# Editing a minibinder against a VRR-NUC domain-containing protein

An arginine stood out on one helix of the target, a VRR-NUC domain-containing protein, offering a charged tip and a long hydrocarbon stem. Nearby, the target's last helix presented a hydrophobic patch flanked by charged residues. Every structure and outcome here was a computed prediction, unconfirmed by experiment.

The target: MRESTLERQLVNAVARIGGRAEKWTCPGNSGVPDRIVILPGGRVAFVEMKAPGKPLRPLQQKWARTLQELGHKVYKIDSVEGINRFIAKVILDEI

The starting binder, 83 residues long: SPSSESRRRARNRLTSFIDTIRYLMREGELRKARRVLRKARRFQRANGLNGAAAEAPEDEDEMSEEEIERRIELLERAVRRLQ

Computed backbone of the complex, before any changes:
């Protein structure tokens, strides 16, 4: 499955539960997660979309650790099942 | 109209709940599926989606309130049988 198709599915799934999954960039800083996910109830998570089986690159790993140290949730999603797990966590208030 | 748009968004949210319950059941997560079922029922009641105002959705890909109710009932029965 292509990464762009999977990303579109995430955007649609988040919209259906009342959230927004938006692309974000940080000028001068490579490796930020692909999407910030803004959810009802003041919840925020970061999502990195990858092709199946692809690991995070070193700068992506560094950004994930930094965000986690600041108390944010960061998810790598590389499949439709990964999207389903993420949405379930949102609905179950585990984000 | 604002009321029509709000009901459409609520139907979309309930459809997501339904899809998630089915996913959790496939994964063997029965306790979590029951939790999402309870949340879906609370959300349905809070938004007045009880099927009484059963105008057909304009988009044929969207579930009606009546269809949503039938699917939730089926899922409740299925979860009870798996206990």
């Amino acid at each position: 499955m292509r990464e762009s198709t999977l990303e579109r599915q995430l955007v649609n799934a988040v919209a259906r539960i009342g959230g927004r999954a938006e692309k974000w960039t940080c000028p001068g800083n490579s490796g930020v997660p692909d999407r910030i996910v803004i959810l009802p109830g003041g919840r925020v998570a970061f999502v990195e979309m990858k092709a199946p089986g692809k690991p995070l690159r070193p700068l992506q790993q560094k950004w994930a650790r930094t965000l986690q140290e600041l108390g944010h949730k960061v998810y790598k999603i590389d499949s439709v099942e990964g999207i389903n797990r993420f949405i379930a966590k949102v609905i179950l208030d585990e984000i | 109209s604002p009321s029509s748009e709000s009901r459409r968004r609520a139907r979309n949210r309930l459809t997501s709940f339904i899809d998630t319950i089915r996913y959790l059941m496939r994964e063997g997560e029965l306790r979590k599926a029951r939790r999402v079922l309870r949340k879906a029922r609370r959300f349905q009641r809070a938004n007045g989606l009880n099927g009484a105002a059963a105008e057909a959705p304009e988009d044929e890909d969207e579930m009606s309130e009546e269809e949503i109710e039938r699917r939730i009932e089926l899922l409740e029965r299925a979860v009870r049988r798996l206990q």

The binder's first helix ran past target R16 and I17, across I91 and A88, to N84 and R85. Its second helix covered target I91 and L92 and reached the acidic loop residues D93 and E94.

## Step 1: D19Q

Replacing the first helix's D19 with glutamine left the ranking about the same. The aspartate had formed a salt bridge with target R16, whereas the neutral amide found no lasting partner. That bridge apparently contributed little, and the starting design stayed in place.

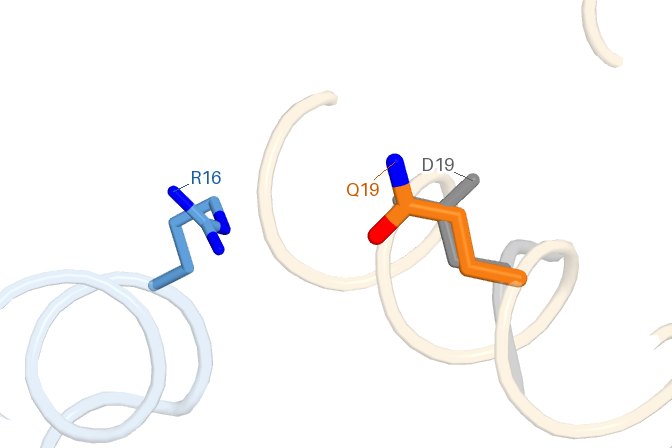
D19Q beside target R16, with the old side chain gray, the new one orange and the target blue. Dashes in these pictures mark polar contacts in a single prediction; only those that persist from model to model count as bonds in the text.

## Step 2: S4P

S4P, near the start of the first helix, ranked higher and was carried forward. Neither residue kept contact with the target, although the salt bridge to target E94 passed from binder R35 to K32. Proline can suit a helix's first turn, but the contacts did not explain the gain.

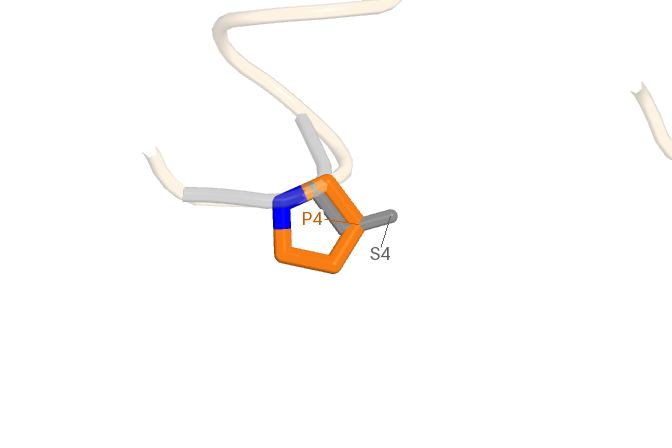
S4P, with no target residue near enough to draw.

## Step 3: Y23F

The calculation favored Y23F, which joined P4 in the best design so far. On the first helix, tyrosine had rested against target E81, N84 and R85, and phenylalanine kept the latter two. Target E94 also paired with binder R35 again. Perhaps the ring supplied the useful packing, while the hydroxyl was costly to withdraw from water.

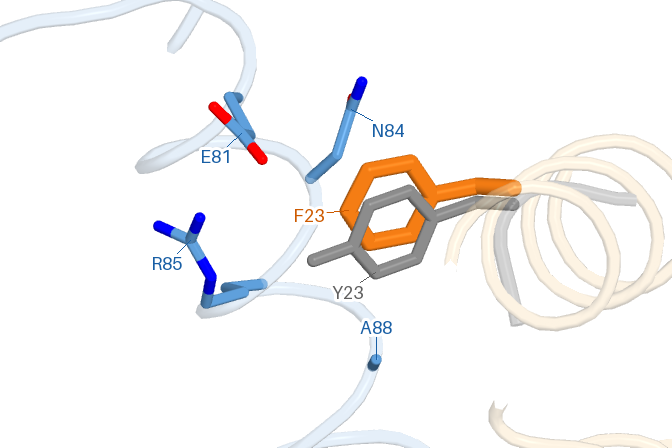
Y23F among target E81, N84, R85 and A88.

## Step 4: F23A

Trimming the same position to alanine ranked far lower. Phenylalanine had lain against target N84 and R85, and without it the binder could not be placed reliably. A methyl group was probably too small to replace that broad surface, so F23 stayed.

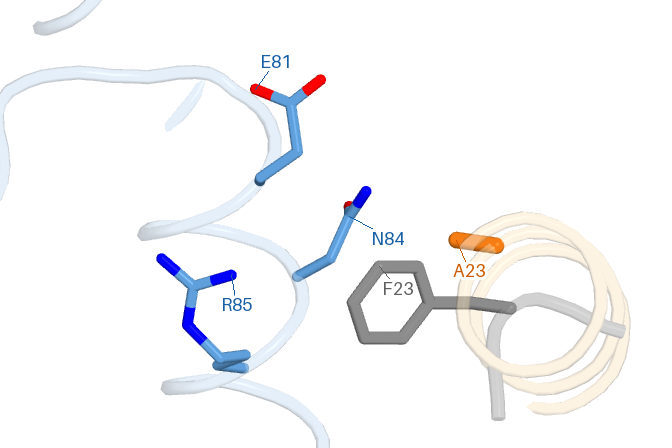
F23A with target E81, N84 and R85.

## Step 5: S16W

S16W, on the first helix, was predicted to destabilize the complex severely and was dropped. Serine had only grazed target R16, I17 and I91, while tryptophan pressed against R16, I17 and I87. Binder K32 also came near target K89, another positive charge. The bulky ring may have gained its contacts at the expense of the surrounding fit.

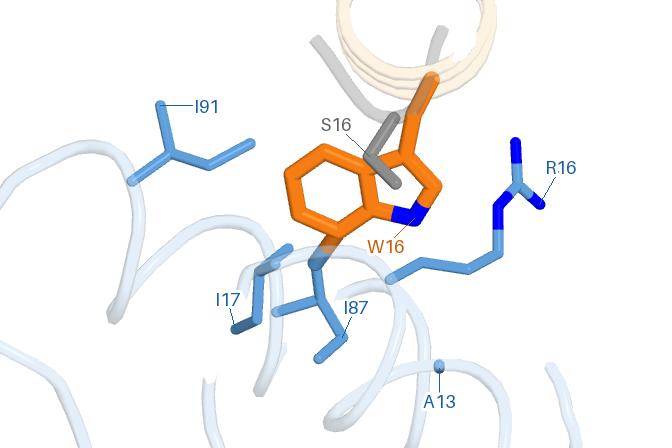
S16W among target A13, R16, I17, I87 and I91.

## Step 6: F23D

Aspartate in place of binder F23 was strongly disfavored and was discarded. The packing against target N84 and R85 vanished, and the binder adopted a different pose in which D23 had no stable partner. A negative charge might have seemed suited to target R85, but this position appeared to need a ring.

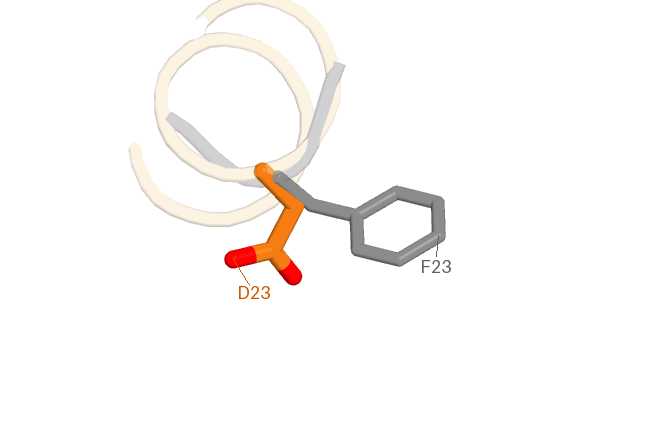
F23D, with the old binder laid onto the new pose and no target residue near enough to draw.

## Step 7: N12Y

With N12Y on its first helix, the binder ranked level with the best design so far. Asparagine had brushed target R16, and tyrosine settled against it. That arginine also gained hydrogen bonds from binder T15 and packing from binder S16. The extra contacts brought no computed advantage, and the edit was left behind.

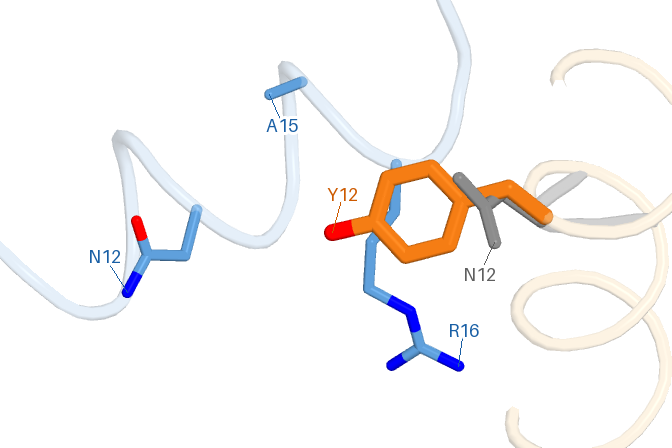
Binder edit N12Y beside the target's N12, A15 and R16.

## Step 8: T20R

T20R was expected to hurt greatly and went no further. From the first helix, threonine had nestled against target A88 and I91; with arginine, no trustworthy arrangement emerged. A long, charged side chain probably could not fit against this hydrophobic patch.

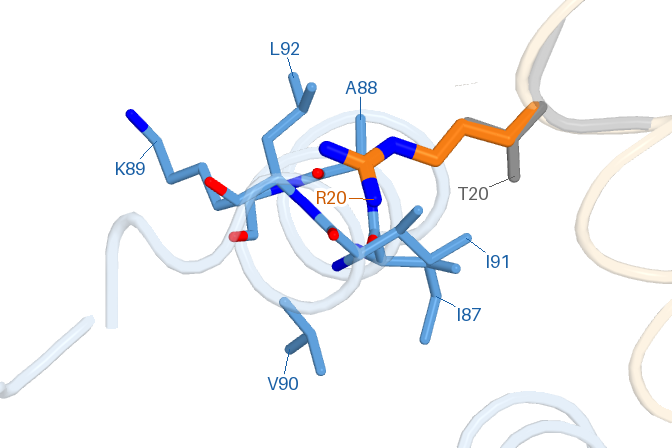
T20R laid onto the earlier design's pose, with target I87, A88, K89, V90, I91 and L92.

## Step 9: S16A

Alanine in place of binder S16 was predicted to stabilize the complex and was kept. Where serine had skimmed the surface, alanine packed against target R16, and binder T15 gained hydrogen bonds to that arginine. Those bonds had appeared without benefit in step 7, so alanine's preference for helices and its small nonpolar surface seemed likelier explanations. A tight space would also account for the tryptophan result.

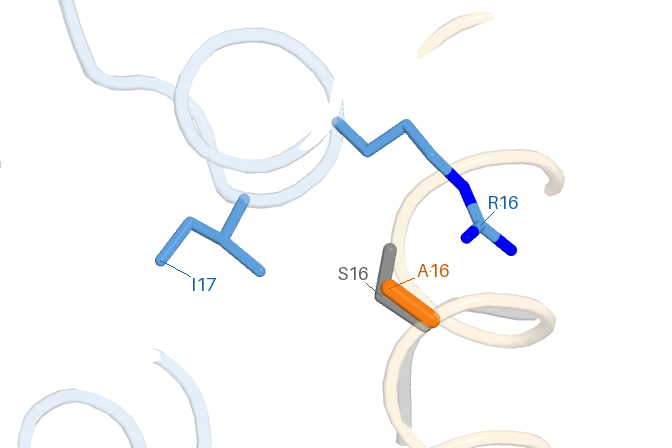
S16A beside target R16 and I17.

## Step 10: F17Y

F17Y made no appreciable difference and was not retained. Both rings reached from the first helix to target I91. The added hydroxyl seemed harmless here, unlike at binder position 23, a reminder that the same chemical group can fare differently in different surroundings.

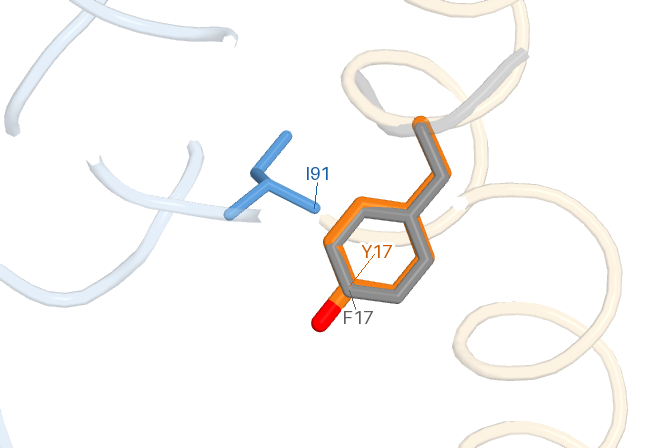
F17Y beside target I91.

## Step 11: R13H

The calculation was indifferent to R13H, so the first helix kept its arginine. Both side chains leaned on target I17, suggesting that this contact needed some packing surface but no fixed positive charge.

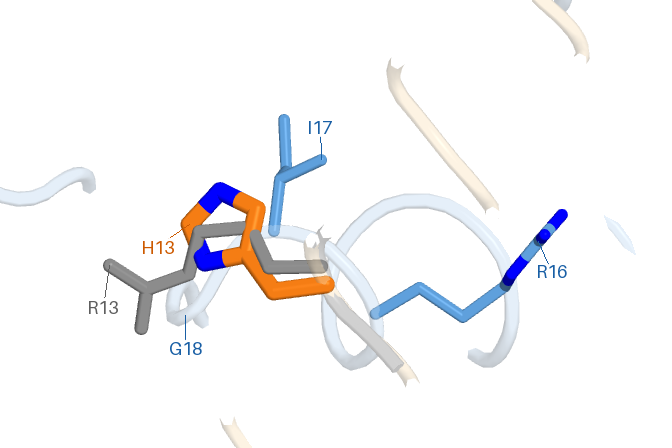
R13H with target R16, I17 and G18.

## Step 12: K32R

On the second helix, K32R ranked about the same and was set aside. Arginine preserved lysine's contact with target L92 and added a salt bridge to E94. Binder R35 already paired with that glutamate, which may have left little for a second partner to add.

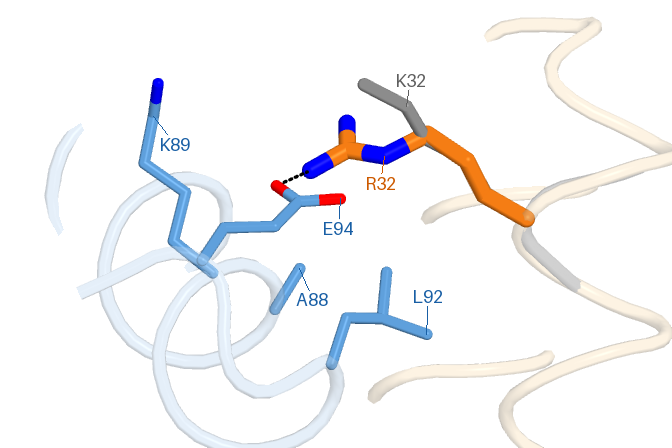
K32R among target A88, K89, L92 and E94.

## Step 13: K39Y

K39Y was expected neither to help nor to hurt, and lysine stayed. This second-helix position traded packing against target I91 and L92, plus a salt bridge to D93, for contact with target I95. Meanwhile, binder R13 replaced R35 as the partner of target E94, and binder E27 approached the like-charged target E81. Gains and losses may have cancelled, or each may have been small.

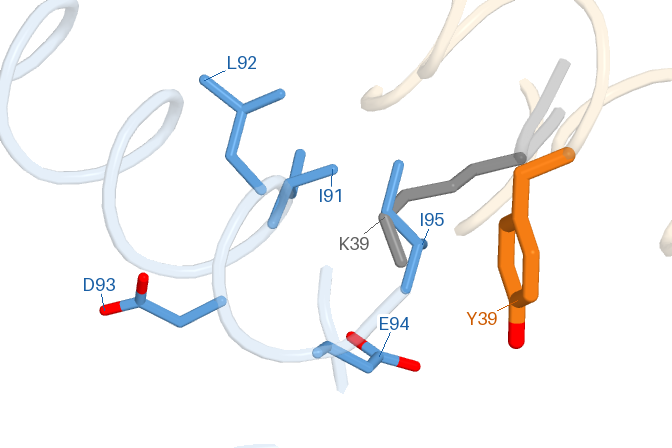
K39Y with target I91, L92, D93, E94 and I95.

## Step 14: R35V

Exchanging the second helix's R35 for valine left the ranking essentially unchanged, so the edit was not adopted. Valine still touched target L92 but lost the hydrogen bond to its backbone and the salt bridge to target E94. Binder K32 took over that bridge, possibly compensating.

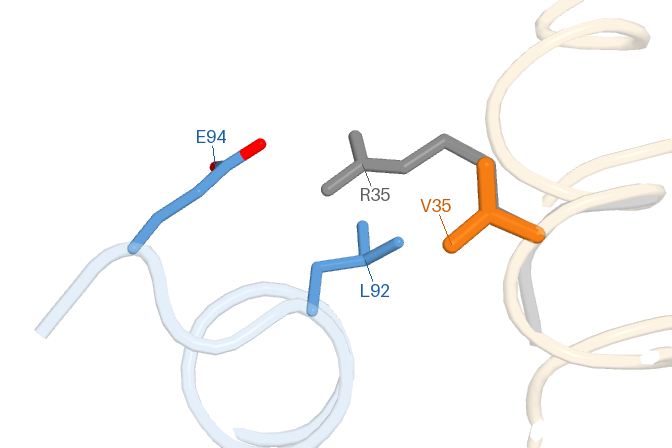
R35V beside target L92 and E94.

## Step 15: L24I

L24I came out about even, and the first helix kept its leucine. Either isomer sat against target A88. Elsewhere, target R16 gained packing from binder N12 and lost its hydrogen bonds with binder T15, again suggesting that those bonds mattered little.

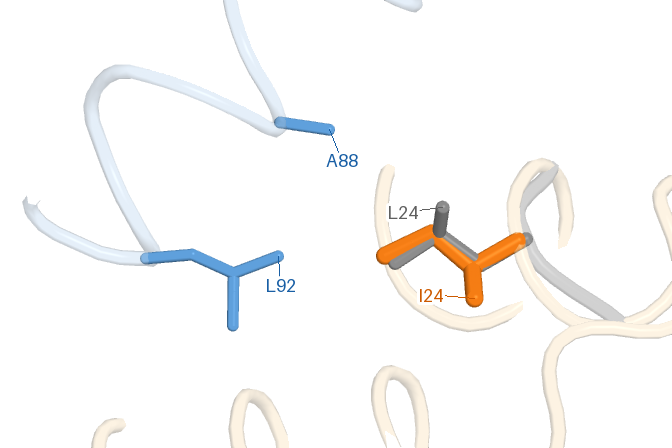
L24I beside target A88 and L92.

## Step 16: R13Q

Glutamine at binder position 13 was neither favored nor disfavored, and arginine remained. Like arginine and histidine, it lay against target I17, so a neutral side chain appeared sufficient for this contact.

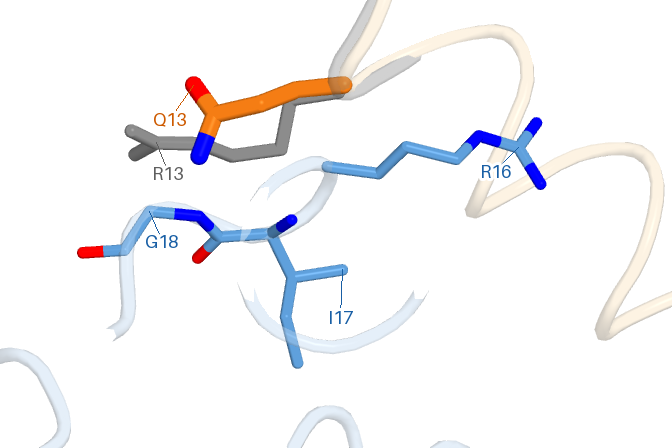
R13Q with target R16, I17 and G18.

## What this target wanted from a binder

The overall best design carried S4P/S16A/Y23F and ranked far higher than the start, with a confidently predicted interface.

Its sequence: SPSPESRRRARNRLTAFIDTIRFLMREGELRKARRVLRKARRFQRANGLNGAAAEAPEDEDEMSEEEIERRIELLERAVRRLQ

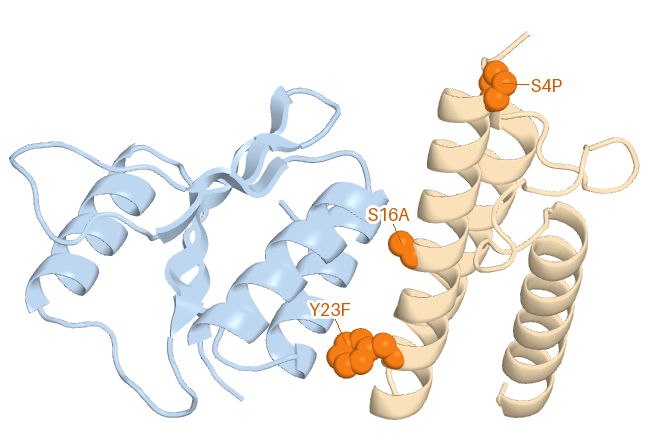
The final complex, with the target pale blue, the binder pale orange and the side chains changed by S4P/S16A/Y23F as orange spheres.

The predictions favored a close fit along the binder's first helix: alanine at position 16 against target R16, compact threonine at 20 against target A88 and I91, and phenylalanine at 23 against target N84 and R85. They also preferred proline at binder position 4, away from the interface, for reasons that remained unclear.

Binder F17, L24 and V36 covered the hydrophobic patch formed by target A88, I91 and L92. Similar side chains served equally well at 17 and 24, while 36 went untested. The charged binder positions 13, 19, 32, 35 and 39 tolerated every edit tried, and no salt bridge that changed appeared decisive.

What the predictions strongly disfavored in the binder was a bulky ring at 16, a long charged side chain at 20, and a small or acidic replacement for the ring at 23.